# A nanobody against the strand face of a YtkA-like domain

A methionine on an exposed strand lay at the centre of the site studied here, on a YtkA-like domain-containing protein from Chloroflexota. The binder was a nanobody (VHH). All structures, and all gains, losses and ties in stability, were estimated by computation rather than measured.

Target sequence: MRNLLIIILLLTLVGCRESAQPTPTRAPDAPRLILEVDPDPPAVGEAALLITLTAPDGQPIDGAQITVRGDMNHAGMQPVMGLSAGSESGVYRVPFRWTMGGDWIITVTASLPDGAQIVETFDLSVES

Starting nanobody: QVQLVESGGGLAKPGGSLRLSCVATGTTIRRLPIGWYRQAPGKDRELVAEIITPNVINYADSVKGRFTISRDDAKNAVYLQMSDLKSEDTAVYYCNIYARDPDDPDGPLVAYWGQGTRVTVSS

A model of the two together, with the target as the first chain:
């Protein structure tokens, strides 16, 4: 049962429409990081974040570690943390959970195989 | 079963130093978010320091420049070097990590806590 749900979820996540934008300005030769969310639009409950990493030449980057920190703009809320389990063709799945509806700040940190790190921040609204 | 054991607390004088240690069992801490919190008598638990990734390290304003968080993944350990101690640093210090739930390895990370180590700073 759990293995079948994982397979189906992975298949349905391919090609999901992104609902967030990277915030920081990126150097022309820096790797590209794109965030997609499932479900989209995001709603309170269990979720997954899909991060796509590509090199400046368009080639996928595998072997990175993706760490996600989700913060709400309310004082005293404990962050939600996610960590990638692996990747395929530059796409990393990060299990996650939206604990409340509202505005979230998502900080994605990619630790690349060459030792470089990329940090991108995304603003998302999560439905109740 | 994930367990965290803190040590290194004790009595210190103002201006002194202590080094707190936290050893994890039941999981490797490599690449996991880690941190130190503290709870003073009559106060809520508060963040002291955390490492989210090697390049994302956060400190409470009250400890910036005095405390340093570090990790040794080979020893599965987390450290807090405390310098220039003040009476306001008196608290029970708790180590934490965010790790995968062994019963739900495909889910989000779960916070695990140690039992705490007491630090007392007094003249």

Residues were numbered sequentially along each chain, without an antibody numbering scheme. In the starting model, binder Pro33, Ile52, Tyr98 and Leu109 surrounded that methionine, target Met81, while binder Glu50 formed a salt bridge with target Arg69. Each trial applied script-chosen edits to the best nanobody so far, called the reference, and was compared with it.

## The loops around target Met81 and Phe96

Trial 1 combined N55G in CDR2 with P108L in CDR3. Binder Asn55 had hydrogen-bonded to target Gln117, and binder Pro108 had rested on target Pro95, Phe96 and Arg97. The pair was predicted to stabilize the complex and became the reference. Leu108 covered the same patch, Gly55 gave up the hydrogen bond, and binder Leu109 lost a backbone bond to target Met81. Leucine may have fitted the largely nonpolar patch better, although neither edit was tested alone.

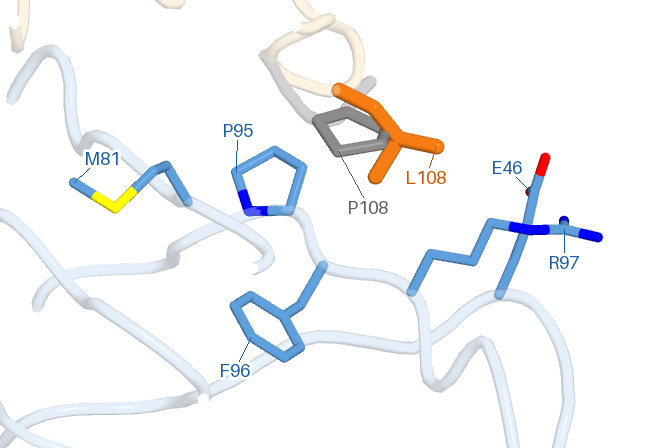
P108L beside target Met81, Pro95, Phe96 and Arg97, with the old side chain gray, the new one orange and target residues blue. The close-ups each come from a single predicted structure, whose polar contacts are dashed; the text follows the consensus of the predictions, so the two can differ.

Trial 2 made P33G, T53S, R100E and L108F. Binder Pro33 had contacted target Met81, and binder Leu108 the Phe96 patch; binder Thr53 and Arg100 had hydrogen-bonded to target Gln117 and the Leu83 backbone, respectively. Predicted stability was about unchanged, so the reference stood. Both hydrogen bonds disappeared and Gly33 hardly reached the methionine, but Ser53 met target Thr67 and Phe108 extended to target Glu46. Gains and losses may have cancelled.

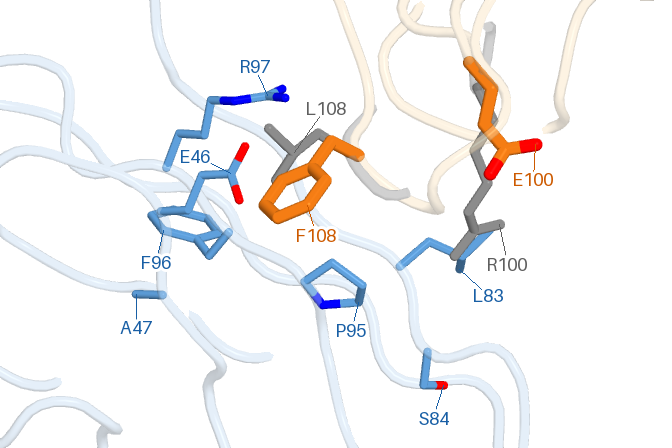
L108F and R100E with target Glu46, Leu83, Ser84, Pro95, Phe96 and Arg97.

In trial 3, P33L and L109Y altered two binder residues that lay against target Met81, with Leu109 also covering target Gly82 and Leu83. The prediction was a strongly destabilized complex, and the edits were dropped. No reliable binding arrangement emerged. Larger side chains may have crowded the methionine, but there were no contacts to confirm this.

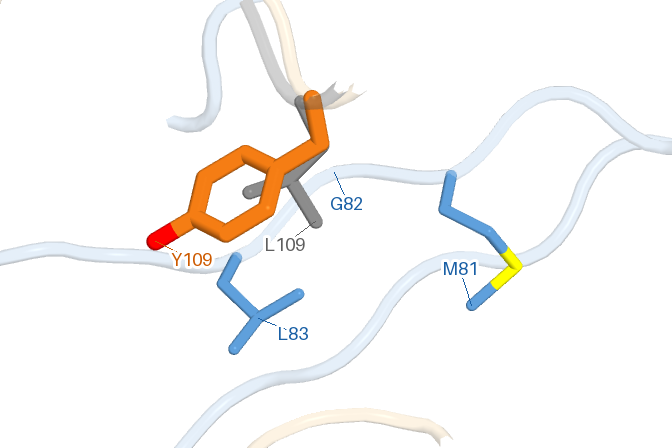
L109Y with target Met81, Gly82 and Leu83.

Trial 4 paired the reversion G55N with R100Y. Binder Gly55 had grazed target Gln117, and binder Arg100 had bonded to the backbone of target Leu83. This variant was predicted to destabilize the complex and was set aside. Asn55 did not recover its original hydrogen bond, and Tyr100 only brushed Leu83. Losing the backbone bond may have mattered, though trial 2 had absorbed the same loss.

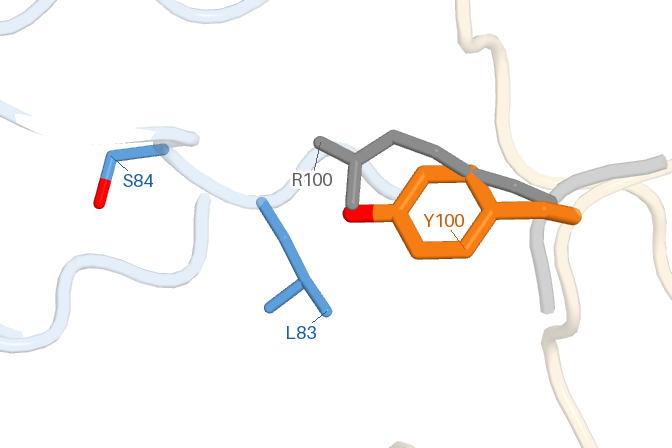
R100Y with target Leu83 and Ser84.

Trial 5 introduced P33V, E50D, D106Y and L109K. Binder Pro33 and Leu109 had flanked target Met81, binder Glu50 had paired with target Arg69, and binder Asp106 had skimmed target Pro95. A large destabilization was predicted, and the reference was retained. The nanobody could not be placed with confidence. A charged lysine against nonpolar surface and an acid too short for the salt bridge were both plausible causes.

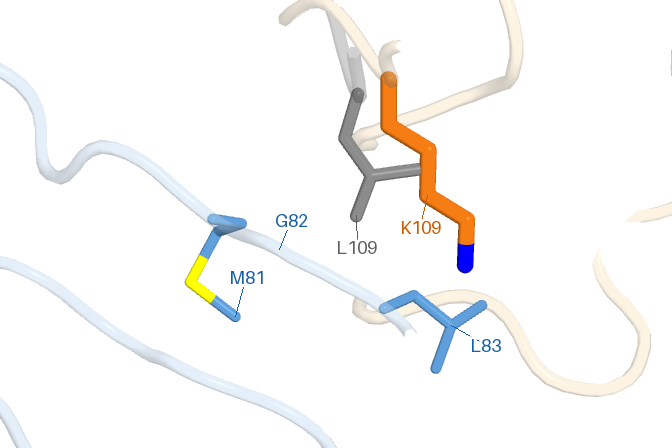
L109K, laid onto the earlier design's pose, with target Met81, Gly82 and Leu83.

## The target's Gln78 loop and Gln65 strand

Trial 6 joined R31G in CDR1 to A111P in CDR3. The backbone of binder Arg31 had hydrogen-bonded to target Gln65, whereas binder Ala111 had no lasting contact. Together they were predicted to stabilize the complex, and both were carried forward. Gly31 lost its bond, but Pro111 settled against target Gln78, and binder Tyr98 gained packing and a hydrogen bond there. Closer engagement of this loop probably helped, although removing the arginine could also have contributed.

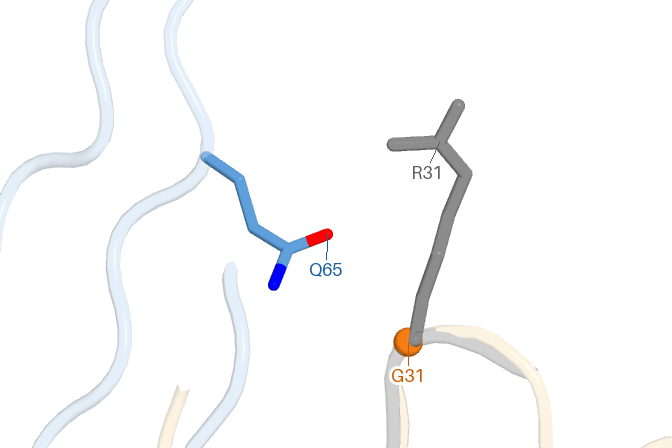
R31G with target Gln65.

Trial 7 comprised Y98L, D106M, G107F and P111T. Binder Tyr98 had hydrogen-bonded to target Gln78 and the Pro79 backbone while leaning on Met81. Binder Pro111 had also met Gln78, and binder Asp106 and Gly107 had lain at the edge of target Pro95. The set was predicted to destabilize the complex severely and was discarded. It yielded no dependable pose. Leucine cannot make tyrosine's side-chain hydrogen bonds, which offered one possible explanation.

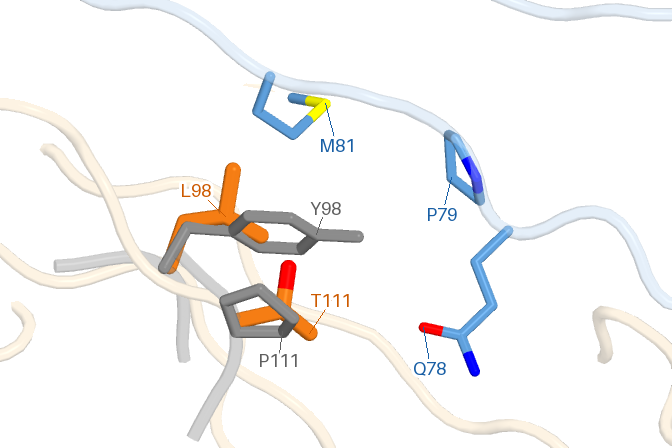
Y98L and P111T with target Gln78, Pro79 and Met81.

Trial 8 tested I52Y, G55R, N96Y and D104N. Binder Ile52 had contacted target Thr67 and Met81; binder Gly55 and Asn96 had grazed target Gln117 and Gln78, respectively, and binder Asp104 had no regular partner. The computed effect was destabilizing, leaving the reference in place. Tyr52 bonded to the backbone of target Thr67 but left Met81, while Arg55 only skimmed target Val119. Binder Tyr98 and Arg100 lost their bonds to the target backbone, suggesting that added bulk had shifted the nanobody.

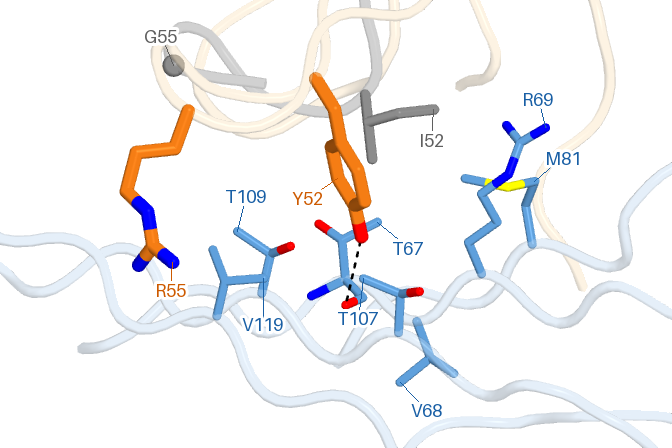
I52Y and G55R with target Thr67, Arg69, Met81, Thr109 and Val119.

## The flanks at target Gln117 and Ala85

In trial 9, the edits were V56T and R100P. Binder Val56 had sat loosely near target Thr109, Gln117 and Val119, and binder Arg100 had bonded to the target Leu83 backbone. The complex was predicted to be destabilized, and neither edit was kept. Thr56 gained a hydrogen bond to Gln117, but Pro100 made no sustained contact. The lost bond, or proline's constraint on CDR3, may have outweighed that gain.

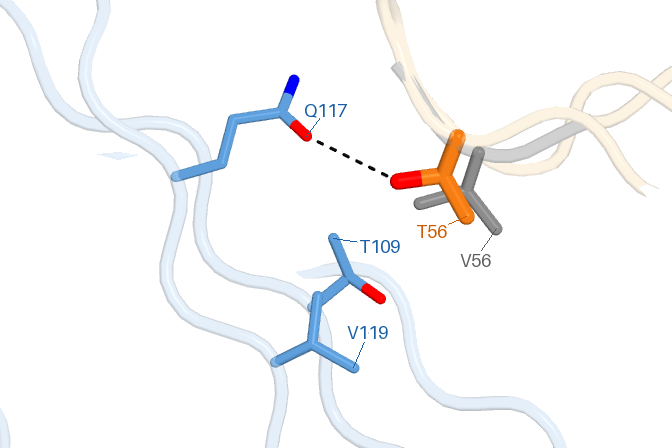
V56T with target Thr109, Gln117 and Val119.

Trial 10 made V56N and D106I, at binder positions only lightly touching the target's Gln117 region and Pro95. The edits were predicted neither to stabilize nor to destabilize the complex appreciably, and were not adopted. Asn56 remained peripheral, while Ile106 lay against target Ala85. That small nonpolar contact may have been offset by binder Ile52 parting from target Thr67.

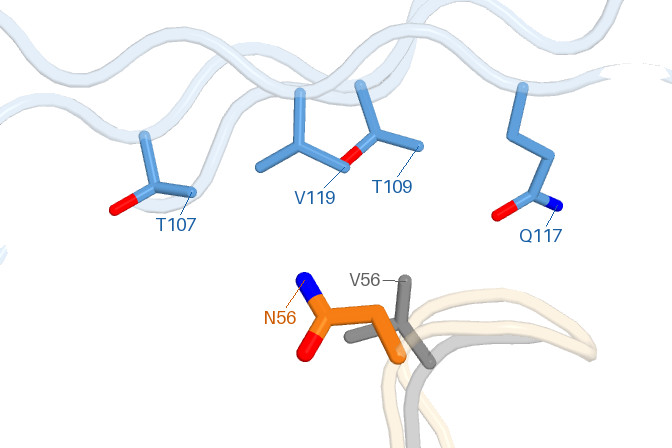
V56N with target Thr107, Thr109, Gln117 and Val119.

Trial 11 combined T53A, D101S, D106I and V110D. Binder Thr53 had contacted target Thr67 and Thr109 and bonded to Gln117; binder Asp106 had skimmed target Pro95, and binder Asp101 and Val110 had no persistent contacts. Stabilization was predicted, making this variant the reference. Asp110 formed a salt bridge with target Arg97, and Ile106 again met target Ala85. Ala53 lost its hydrogen bond, but the backbone of binder Pro54 took up Gln117. The salt bridge was a plausible contributor, since D106I had brought no net gain in trial 10, but no edit was isolated.

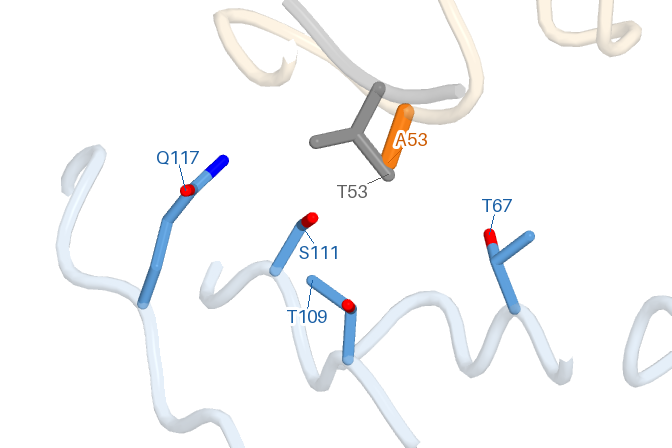
T53A with target Thr67, Thr109, Ser111 and Gln117.

## CDR3 from target Arg97 to Gln78

Trial 12 introduced I106M, G107V, L108W and P111T. Binder Ile106, Leu108 and Pro111 had rested on target Ala85, the Phe96 patch and Gln78, respectively, with binder Gly107 just reaching target Pro95. These edits were predicted to destabilize the complex and were dropped. Met106 left Ala85 and Trp108 no longer covered Pro95, whereas Thr111 still met Gln78. Tryptophan may have been too large for the patch, or the loop may have needed glycine's flexibility.

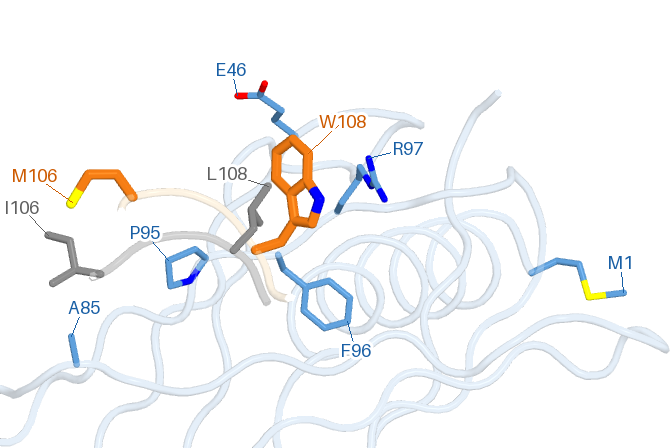
L108W and I106M with target Glu46, Ala85, Pro95, Phe96 and Arg97.

Trial 13 paired Y98D with P111T. Both original binder residues had contacted target Gln78, and Tyr98 had also engaged target Pro79 and Met81. The prediction was a sharp destabilization, so the reference held. No trustworthy pose was obtained. Because Thr111 had preserved its contact in trial 12, replacing the aromatic ring with a short acid seemed the likelier cause.

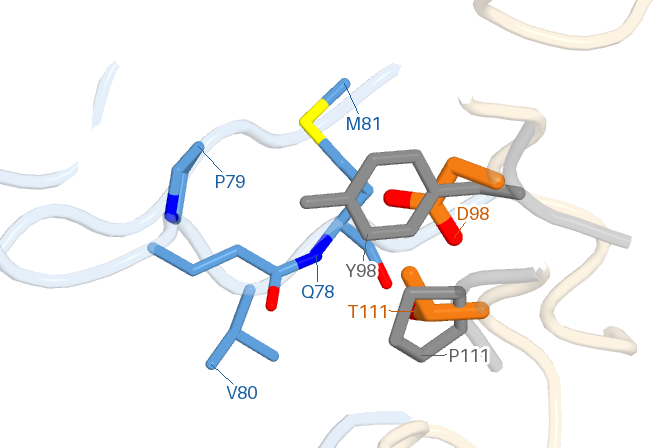
Y98D and P111T, laid onto the earlier design's pose, with target Gln78, Pro79, Val80 and Met81.

Trial 14 made G31L, P54Q, G55A and Y98F. Binder Gly31 had grazed target Gln65 and Leu83, binder Pro54 and Gly55 had adjoined target Gln117, and binder Tyr98 had linked the target's Gln78 loop with Met81. The combination was predicted to destabilize the complex greatly and was not kept. Leu31 gained a backbone bond to Gln65, but Gln54 lost the one to Gln117, and binder Asp110 lost its salt bridge. Phe98 stayed on Met81 without either hydrogen bond to the loop. This suggested a role for the tyrosine hydroxyl, though the accompanying edits prevented firm attribution.

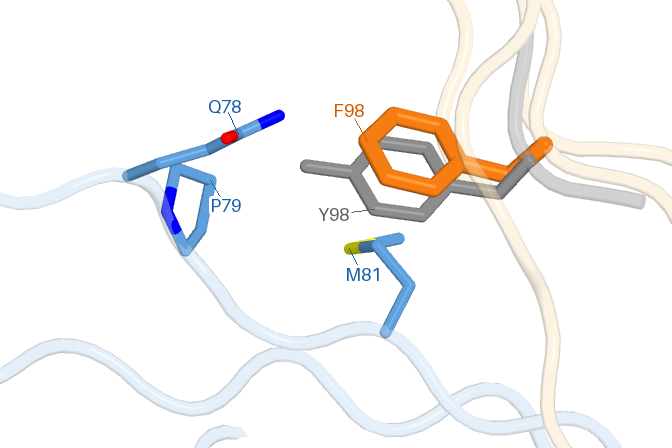
Y98F with target Gln78, Pro79 and Met81.

## The target's Met81 and Thr109 strands

Trial 15 tested P33A, I106R, L108I and L109Y. Binder Pro33 and Leu109 had bordered target Met81, while binder Ile106 and Leu108 had covered target Ala85 and the Phe96 patch. Strong destabilization was predicted, and the variant was discarded. Its placement was too uncertain to assign contacts. As in trial 3, tyrosine may have fitted poorly at binder position 109, but Pro33 had changed both times.

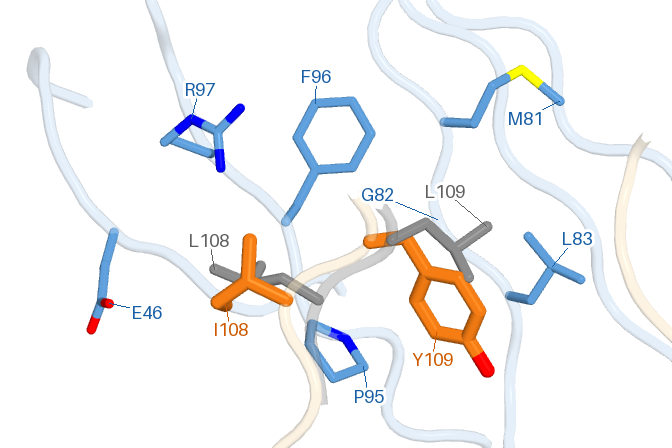
L108I and L109Y with target Met81, Gly82, Leu83, Pro95, Phe96 and Arg97.

Trial 16 combined T28S with V56N. Binder Thr28 had no consistent contact, and binder Val56 had lightly touched target Thr109 and Gln117. Computed stability stayed about level, and the reference was retained. Ser28 remained unengaged, while Asn56 lay against Thr109 and hydrogen-bonded to it. A bond at the rim may do little more than replace one to water.

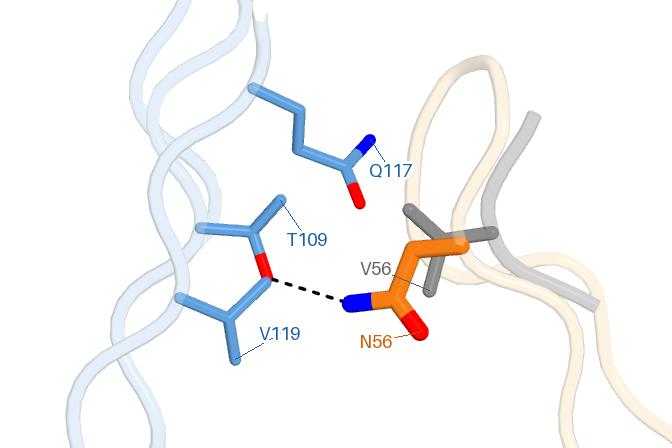
V56N with target Thr109, Gln117 and Val119.

## The whole interface

The best design came from trial 11 and carried R31G, T53A, N55G, D101S, D106I, P108L, V110D and A111P. It was predicted to form a far more stable complex than the starting nanobody, with moderate confidence in the modelled interface.

Final nanobody: QVQLVESGGGLAKPGGSLRLSCVATGTTIRGLPIGWYRQAPGKDRELVAEIIAPGVINYADSVKGRFTISRDDAKNAVYLQMSDLKSEDTAVYYCNIYARSPDDPIGLLDPYWGQGTRVTVSS

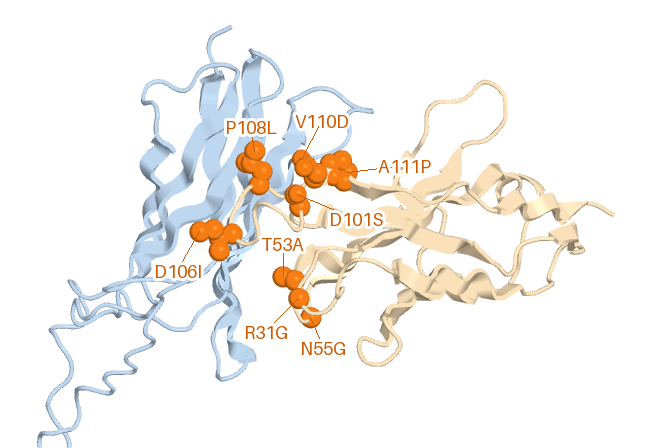
The final complex, with the target pale blue, the binder pale orange and side chains that differ from the start as orange spheres.

The predictions favored a nonpolar collar around target Met81, built from binder Pro33, Ile52, Tyr98 and Leu109. Tyrosine appeared to suit position 98 because its ring met the methionine while its hydroxyl could bond to the target's Gln78 loop, which binder Pro111 and Trp113 also contacted. Beyond this core, the favored design placed binder Leu108 on the target's Phe96 patch and binder Ile106 on target Ala85. Acids at binder positions 50 and 110 paired with target Arg69 and Arg97, binder Arg100 bonded to the target Leu83 backbone, and small residues flanked binder Pro54 at target Gln117.

The predictions most disfavored variants that replaced binder Tyr98, even with phenylalanine, or changed Pro33 and Leu109 together. Smaller losses accompanied bulky aromatics at binder positions 52 and 100, proline at 100 and tryptophan at 108, while extra hydrogen bonds from position 56 brought no net benefit. Because every trial combined edits, each of these single-position preferences remained an inference.